Sequence changes in a nanobody designed against a DUF2116 family protein

The target is a DUF2116 family Zn-ribbon domain-containing protein from Bacteroidales.

Target sequence: MKNLEEESRGRCLECGDALPYGRSDMKFCCVSCKSRYHYVNGGYLKGLRLKTIGALDRNHEILESLLEKGVTSMNIPDLAQMGYRFDCITSYHKVRNHSEYRCFDLKYYMSESRIFGLSRVAAMKSPAKKG

Starting nanobody, numbered sequentially rather than by an antibody scheme: QVQLQESGGGLVQAGGSLRLSCAASGTIEDALLVGWYRQAPGKEREFVAAIAGPNLIIYADSVKGRFTISRDNAKNTVYLQMNSLKPEDTAVYYCAVLLYDERTGPVLKYWGQGTQVTVSS

The predicted pose of the binder on its target:
Amino acid sequence: MKNLEEESRGRCLECGDALPYGRSDMKFCCVSCKSRYHYVNGGYLKGLRLKTIGALDRNHEILESLLEKGVTSMNIPDLAQMGYRFDCITSYHKVRNHSEYRCFDLKYYMSESRIFGLSRVAAMKSPAKKG
Amino acid sequence: QVQLQESGGGLVQAGGSLRLSCAASGTIEDALLVGWYRQAPGKEREFVAAIAGPNLIIYADSVKGRFTISRDNAKNTVYLQMNSLKPEDTAVYYCAVLLYDERTGPVLKYWGQGTQVTVSS
């Protein structure tokens, strides 16, 4: 896949002026154009942020659905099959001999190939329905 | 679509080592899980090892301490280093990749063609 920043161009990506002769790896005619281009065209970072937030929301929905069914333990490959992304968590810390993971107000522990102890974080207020 | 191609299988004596490779035709960096499964004759396919997320590595109890999974995201390749091989490790080994596609919604599971590992006593 071709990355837009990898394209060699004879023109500045921001203003369209001709780039200095002989530098095919240059994308901007000056620092000001480079800065404005990345500021205005932050759509890459916005898209990345939205994907991450979406993954966190989906992870929470998955964990909530398990908790509603009384399921508090599951094999990691099975959880992945439900669409769970293990790199999208809101906090982590070690508790005794286990790693505790949190996705918003839900927590679980991990041991070898399973999650277990899925529950709502006790320090969180009971959810008043917020839309 | 992702195409997966395993390599590195073969015949080896008990106690020996093999290194399996799985080359993917596209990026696997955002995969929900990349891993290895195996199927011995007359048995169901069983989990061997996986990487979920950037550094969550899990192993089946039967291979823990003997097998090591790793990946090279730049090469879109997953590896399985198999040491201290036993006859009961004899199986066809399959690479698996789980992806989520927001447009279709379901988790998409891709399998390689498999590579035979035979461990002689």

All structures and effects of sequence changes described here are computed predictions, not measurements.

The first step combines D30Y in CDR1 with I58L in CDR2. In the starting design, which serves as the initial reference, D30 grazes target K51, and I58 rests against target I76, P77 and S113. The pair is expected to weaken binding greatly. The variant cannot be placed reliably on the target, so its contacts offer no explanation, and neither change is kept.

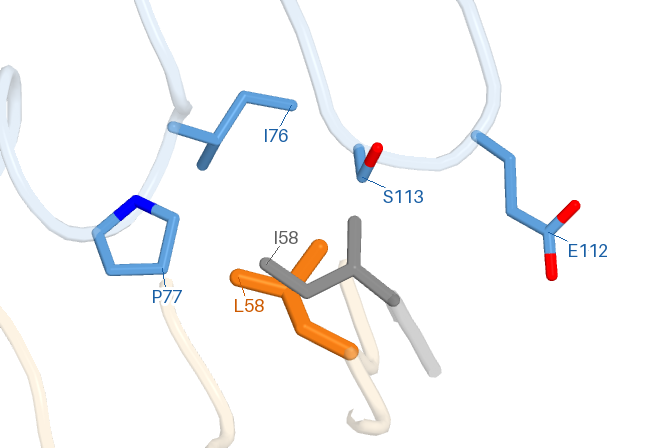
Binder change I58L beside target I76, P77, E112 and S113, with the old side chain gray, the new one orange and target residues blue. Throughout, dashed lines are the polar contacts of just the one model drawn; the discussion ignores those that don't recur across predictions.

Step 2 pairs A52I with Y100E. Binder A52 lies against target F86, and Y100, in CDR3, against target R58. Predicted binding goes down, and the reference stands. The binding geometry is uncertain. Isoleucine may crowd its site, or glutamate may be a poor substitute for the aromatic ring, but the two effects cannot be separated.

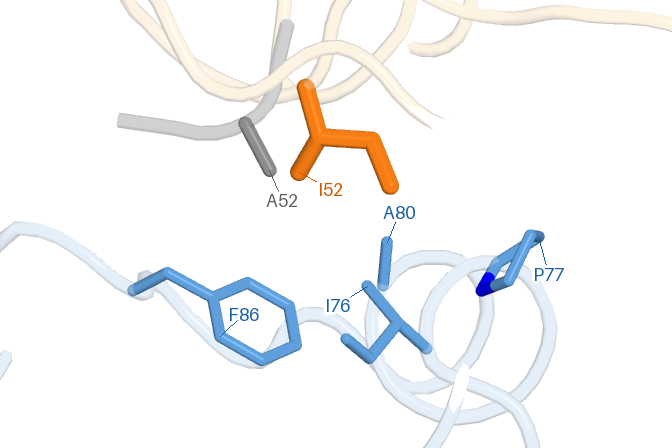
Binder change A52I with target I76, P77, A80 and F86.

Step 3 makes L98I, at a CDR3 residue that contacts A80 and Q81 on a target helix. In predicted binding, the L98I variant outperforms the reference. Isoleucine keeps the same partners, and binder K109 gains a hydrogen bond to target Q81. Moving the branch point toward the backbone may let this part of the loop sit better against the helix. L98I is carried forward.

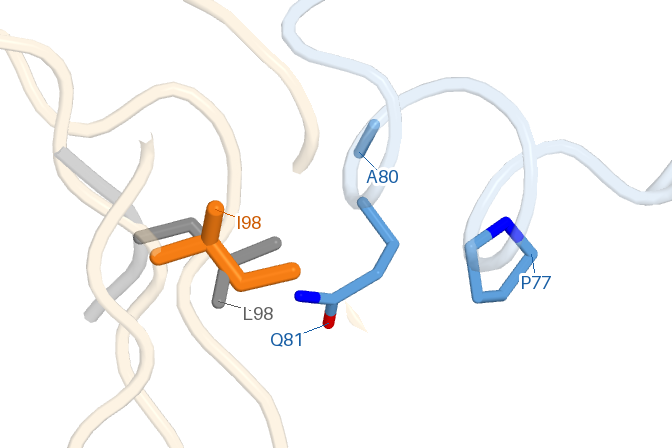
Binder change L98I with target P77, A80 and Q81.

Step 4 introduces L32E and Y100T. Binder L32 lies against target G83 and R85, while Y100 both touches and hydrogen bonds to target R58. The predicted outcome is a strongly destabilized complex. E32 forms a salt bridge with R85 but leaves G83, and T100 touches R58 and G83 without the hydrogen bond. Binder K109 also loses its hydrogen bond to target Q81. The new charge pair apparently fails to offset the losses, and both changes are dropped.

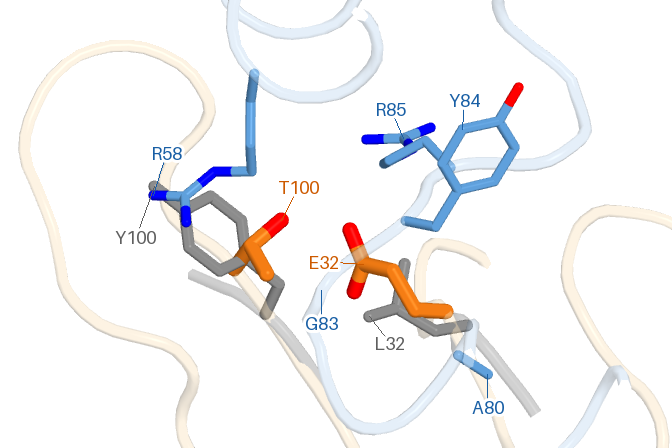
Binder changes L32E and Y100T with target R58, A80, G83, Y84 and R85.

Step 5 makes L56Y in CDR2, where leucine meets a hydrophobic patch formed by target I76, F86 and M110. For this variant, the computed affinity declines sharply. Tyrosine retains I76 and M110 and reaches target E112, hydrogen bonding to its backbone, but loses F86. Nonpolar contact within the patch probably matters more than a polar bond at its edge. L56 stays.

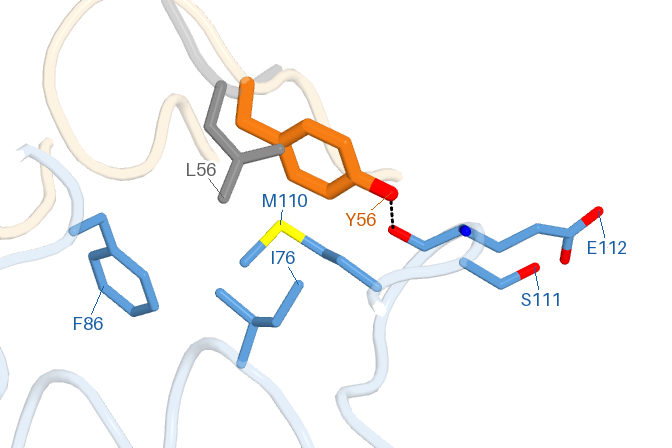
Binder change L56Y with target I76, F86, M110, S111 and E112.

Step 6 combines Y100F and V107N. Binder Y100 leans on target R58 and hydrogen bonds to it, whereas V107 only skims target A80 through G83. With these changes, the complex is predicted to form less readily. F100 still touches R58 but lacks the hydrogen bond, and N107 remains as peripheral as valine. Either the missing hydroxyl or the added polarity at 107 could be responsible. The reference is unchanged.

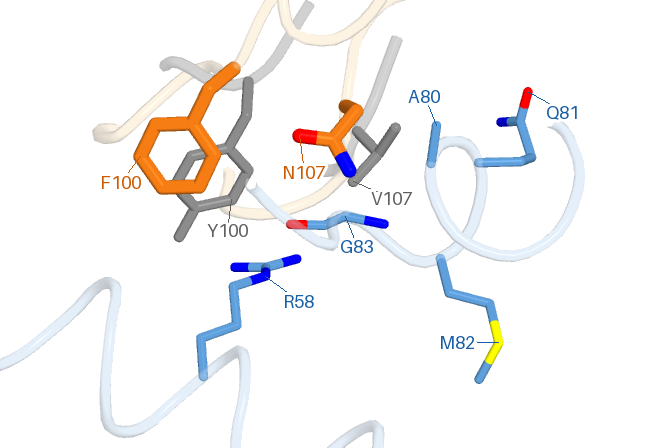
Binder changes V107N and Y100F with target R58, A80, Q81, M82 and G83.

Step 7 brings together L33F, A52W and Y100Q. Binder L33 contacts target P77 and A80, A52 contacts target F86, and Y100 engages target R58. The combination is expected to weaken binding severely, and it is discarded. No dependable arrangement of the complex emerges. Two added aromatic rings could overfill the space beside the target helix, although no single change can be blamed.

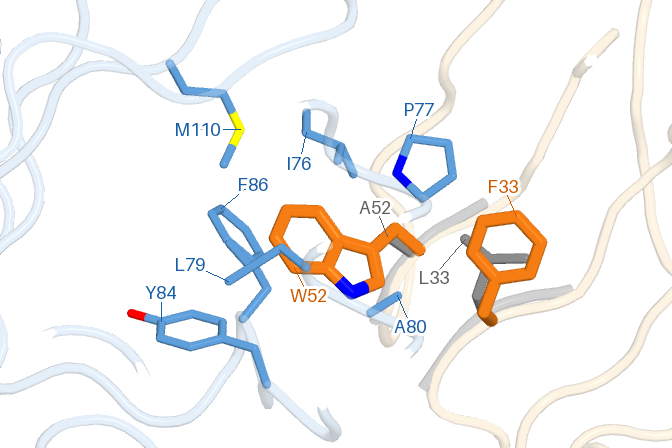
Binder changes A52W and L33F with target I76, P77, L79, A80, Y84, F86 and M110.

Step 8 makes A52V, Y100Q and G105K. Binder A52 touches target F86, Y100 hydrogen bonds to target R58, and G105 has no consistent partner. Predicted binding goes up. V52 now reaches target I76 and A80 as well as F86, Q100 stays against R58 without the hydrogen bond, and K105 finds no lasting contact. At target Q81, a hydrogen bond from binder Y37 replaces the one from K109. Better filling of the hydrophobic site by valine is a plausible reason, though its contribution is not isolated. All three changes enter the reference.

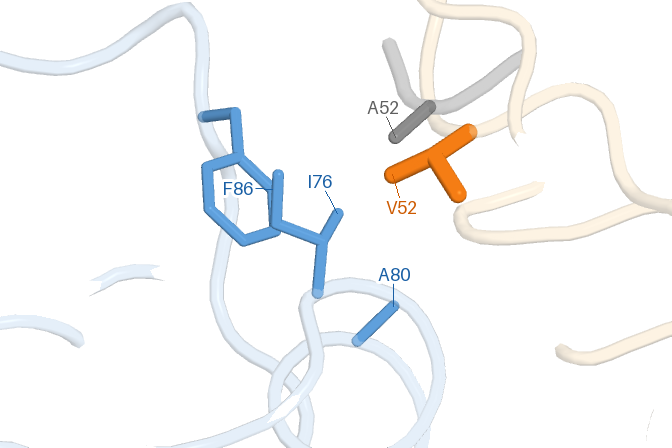
Binder change A52V with target I76, A80 and F86.

Step 9 makes P106K, at a CDR3 position with no persistent contact to the target. The variant's modelled binding surpasses that of the reference. Lysine has no regular partner either, and the bond from binder Y37 to target Q81 disappears, so the contacts do not explain the gain. Removing proline's backbone constraint may let the loop settle differently. P106K is retained.

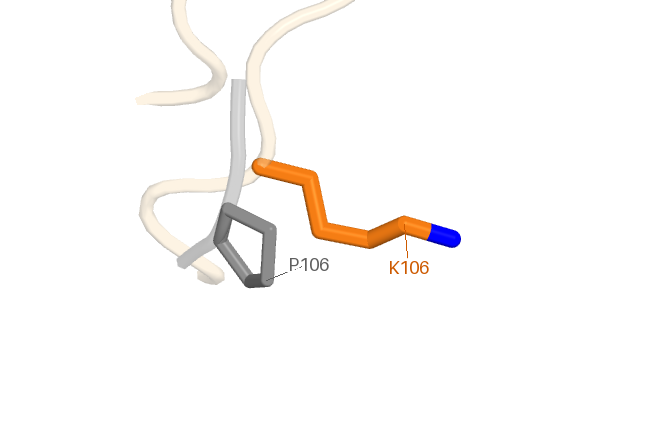
Binder change P106K, with no target residue near enough to be drawn.

Step 10 combines P54H, K105E and K109A. In the current reference, binder P54 rests on target D87, K105 brushes target R58, and K109 hydrogen bonds to target Q81. The computed outcome is a much less stable complex. H54 gains a hydrogen bond to D87, E105 remains at the fringe of R58, and A109 cannot keep the bond to Q81. That loss, the removal of proline or the charge reversal could each contribute. None is adopted.

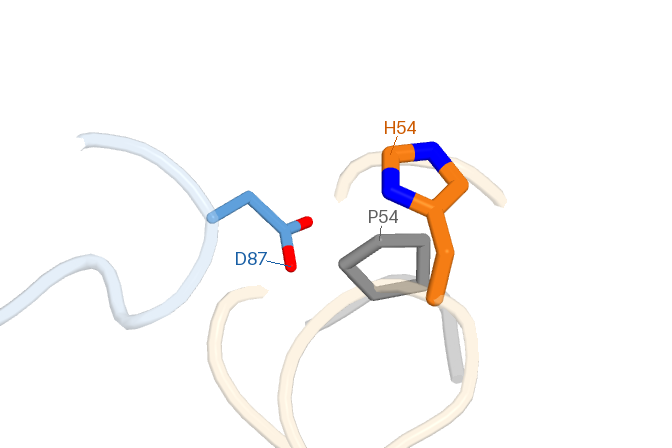
Binder change P54H with target D87.

Step 11 makes V107R, where valine lightly touches target A80 through G83. For this variant, predicted affinity falls steeply. Arginine contacts target M82 and hydrogen bonds to the backbone of Q81 and M82, but it also brings a positive charge close to target R58. Repulsion, together with the cost of stripping water from a charged group, may outweigh the added bonds. V107 stays.

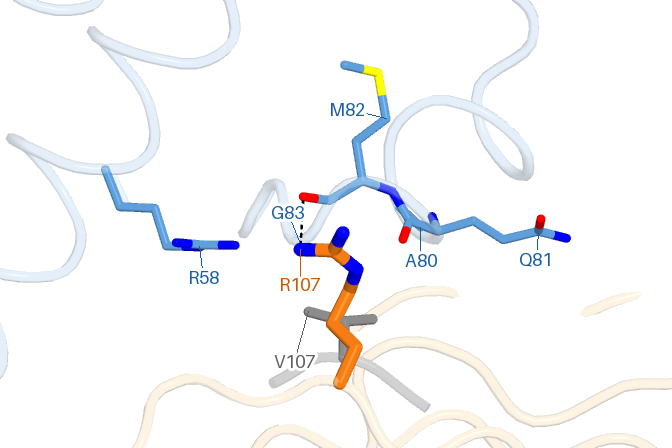
Binder change V107R with target R58, A80, Q81, M82 and G83.

Step 12 makes L56A, at the leucine that covers target I76, F86 and M110. Upon this change, the complex is predicted to form less readily. Alanine makes no sustained contact with the target and is presumably too short to reach the patch. Taken with L56Y, this suggests that the site suits a medium-sized aliphatic side chain, and leucine is kept.

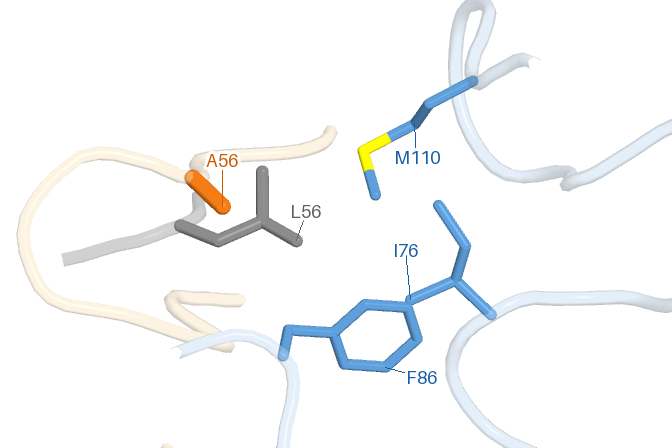
Binder change L56A with target I76, F86 and M110.

Step 13 makes L33F alone, at the CDR1 residue lying against target P77 and A80. L33F is expected to weaken binding greatly. Phenylalanine keeps the same partners, but binder L56 loses target M110 and binder K64 no longer nestles against target E112, while contacts appear elsewhere. The larger ring may shift the nanobody into a less favorable position, and it is not carried forward.

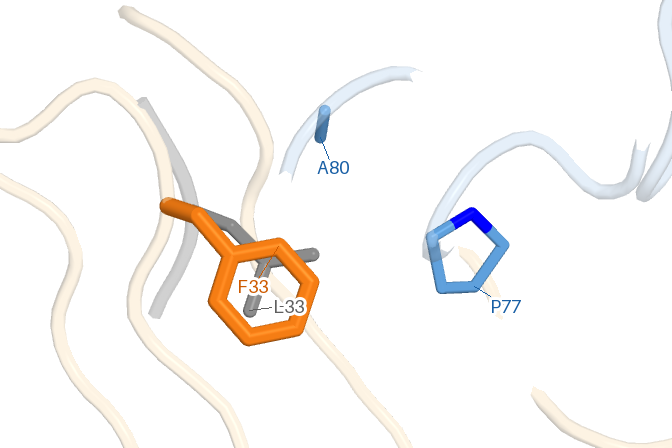
Binder change L33F with target P77 and A80.

Step 14 pairs I58V with V107L. Binder I58 contacts target I76, P77 and S113, and V107 sits loosely beside target A80 through G83. Predicted binding stays about where it was. V58 preserves the partners of isoleucine, and L107 makes firmer contact with target M82 and G83. Both conservative changes appear to be tolerated, although opposing effects could cancel. The reference remains as it is.

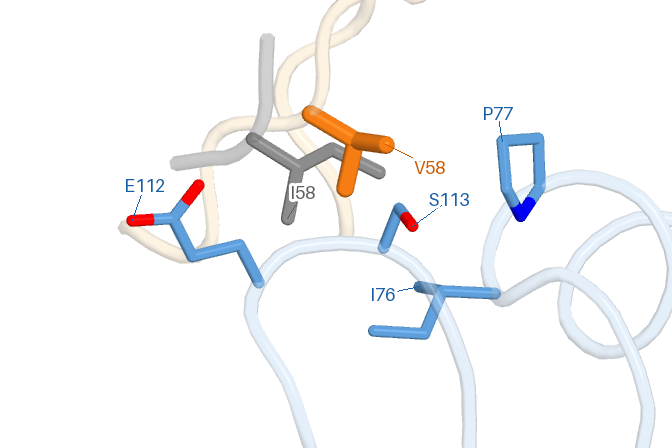
Binder change I58V with target I76, P77, E112 and S113.

Step 15 makes P54F, at the CDR2 proline resting on target D87. In computed binding, the variant underperforms the reference. Despite its size, phenylalanine only grazes D87. Proline may supply a compact fit or a loop shape that larger, less constrained residues do not, which would also agree with the variant containing P54H. Proline is retained.

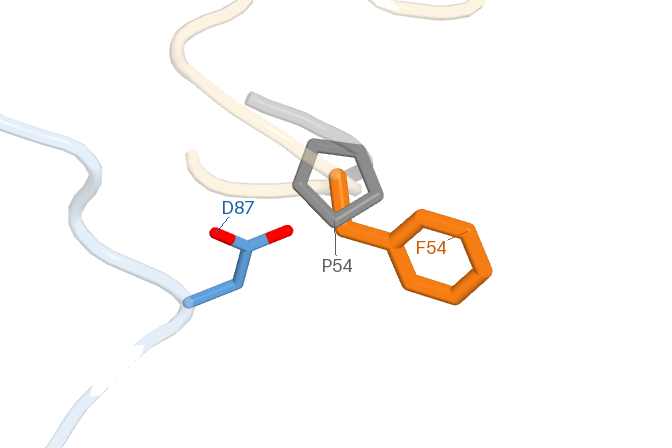
Binder change P54F with target D87.

Step 16 introduces L32I, L33I and E102H. Binder L32 contacts target G83 and R85, L33 contacts target P77 and A80, and E102 just reaches R85. The modelled outcome is a severely destabilized complex, and the set is dropped. With no trustworthy placement of the nanobody, the cause is unresolved. Adjacent β-branched residues might distort CDR1, but the loss of the negative charge at 102 could also matter.

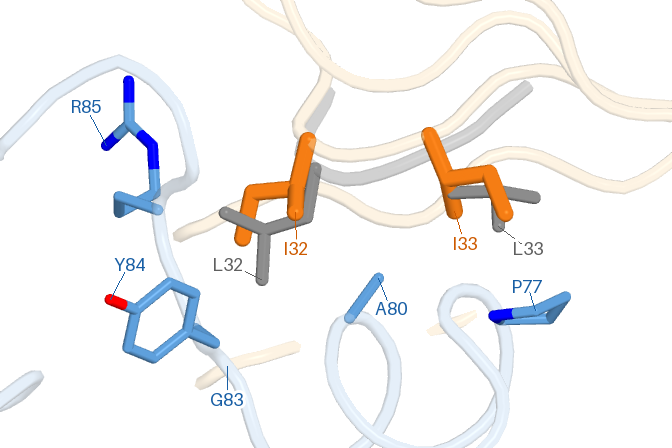
Binder changes L32I and L33I with target P77, A80, G83, Y84 and R85.

Step 17 makes L32E alone, replacing the leucine that lies against target G83 and R85. For this variant, the expected affinity drops sharply. As in step 4, glutamate forms a salt bridge with R85 and loses G83, and here binder L56 also loses target M110. L32E is thus sufficient for a large predicted loss, probably because the salt bridge does not repay the loss of nonpolar contact with the target loop. L32 stays.

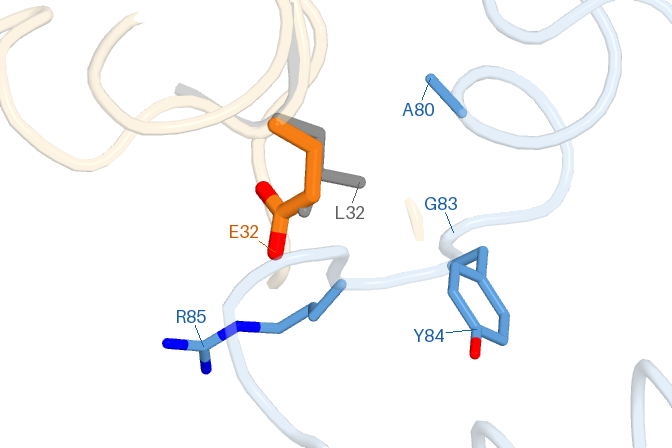
Binder change L32E with target A80, G83, Y84 and R85.

Step 18 combines I98V and Q100Y. Binder I98 contacts target Q81, while Q100 now only skirts target R58 and R85. With these changes, the complex is predicted to form more readily. V98 keeps Q81, and the restored tyrosine lies against R58. Binder Y37 regains its hydrogen bond to target Q81, V52 reaches target A80, and E102 meets target K51, although L56 loses target I76. An aromatic ring against arginine and a smaller residue at 98 may together allow a closer fit. Both changes are kept.

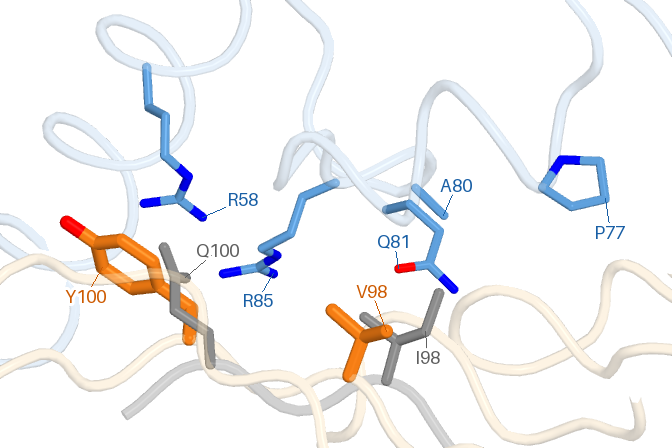
Binder changes I98V and Q100Y with target R58, P77, A80, Q81 and R85.

The design from step 18 is the best overall. It differs from the start by A52V, L98V, G105K and P106K, has a confidently modelled interface, and is predicted to bind far better than the starting nanobody.

Final sequence: QVQLQESGGGLVQAGGSLRLSCAASGTIEDALLVGWYRQAPGKEREFVAAIVGPNLIIYADSVKGRFTISRDNAKNTVYLQMNSLKPEDTAVYYCAVVLYDERTKKVLKYWGQGTQVTVSS

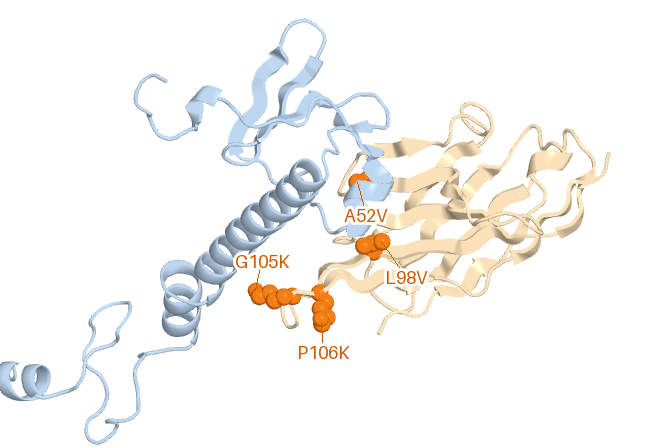
The whole final complex, with the target pale blue, the binder pale orange and the side chains that differ from the start shown as orange spheres.

The predictions favor a binder that covers the target surface from I76 to F86, along with M110, using aliphatic side chains of moderate size. Leucine is favored at binder position 32 against target G83 and R85, at 33 against target P77 and A80, and at 56 against target F86 and M110. Valine at binder 52 spans target I76, A80 and F86, although it is only tested alongside other changes. Isoleucine, or apparently valine, suits binder 58, and proline suits 54. At binder 98, a β-branched residue is favored beside target Q81.

Around this core, the best predicted design sets Y100 against target R58 and E102 against target K51. Its framework contributes F47 against target P77, a hydrogen bond from Y37 to target Q81, and a salt bridge from K64 to target E112. Lysine is preferred to proline at binder 106, despite having no consistent contact. The predictions disfavor glutamate at binder 32, phenylalanine at 33 or 54, tyrosine or alanine at 56, arginine at 107 near target R58 and, less certainly, residues larger than valine at 52. On this target, they favor preserving a close nonpolar fit over exchanging it for a new hydrogen bond or salt bridge.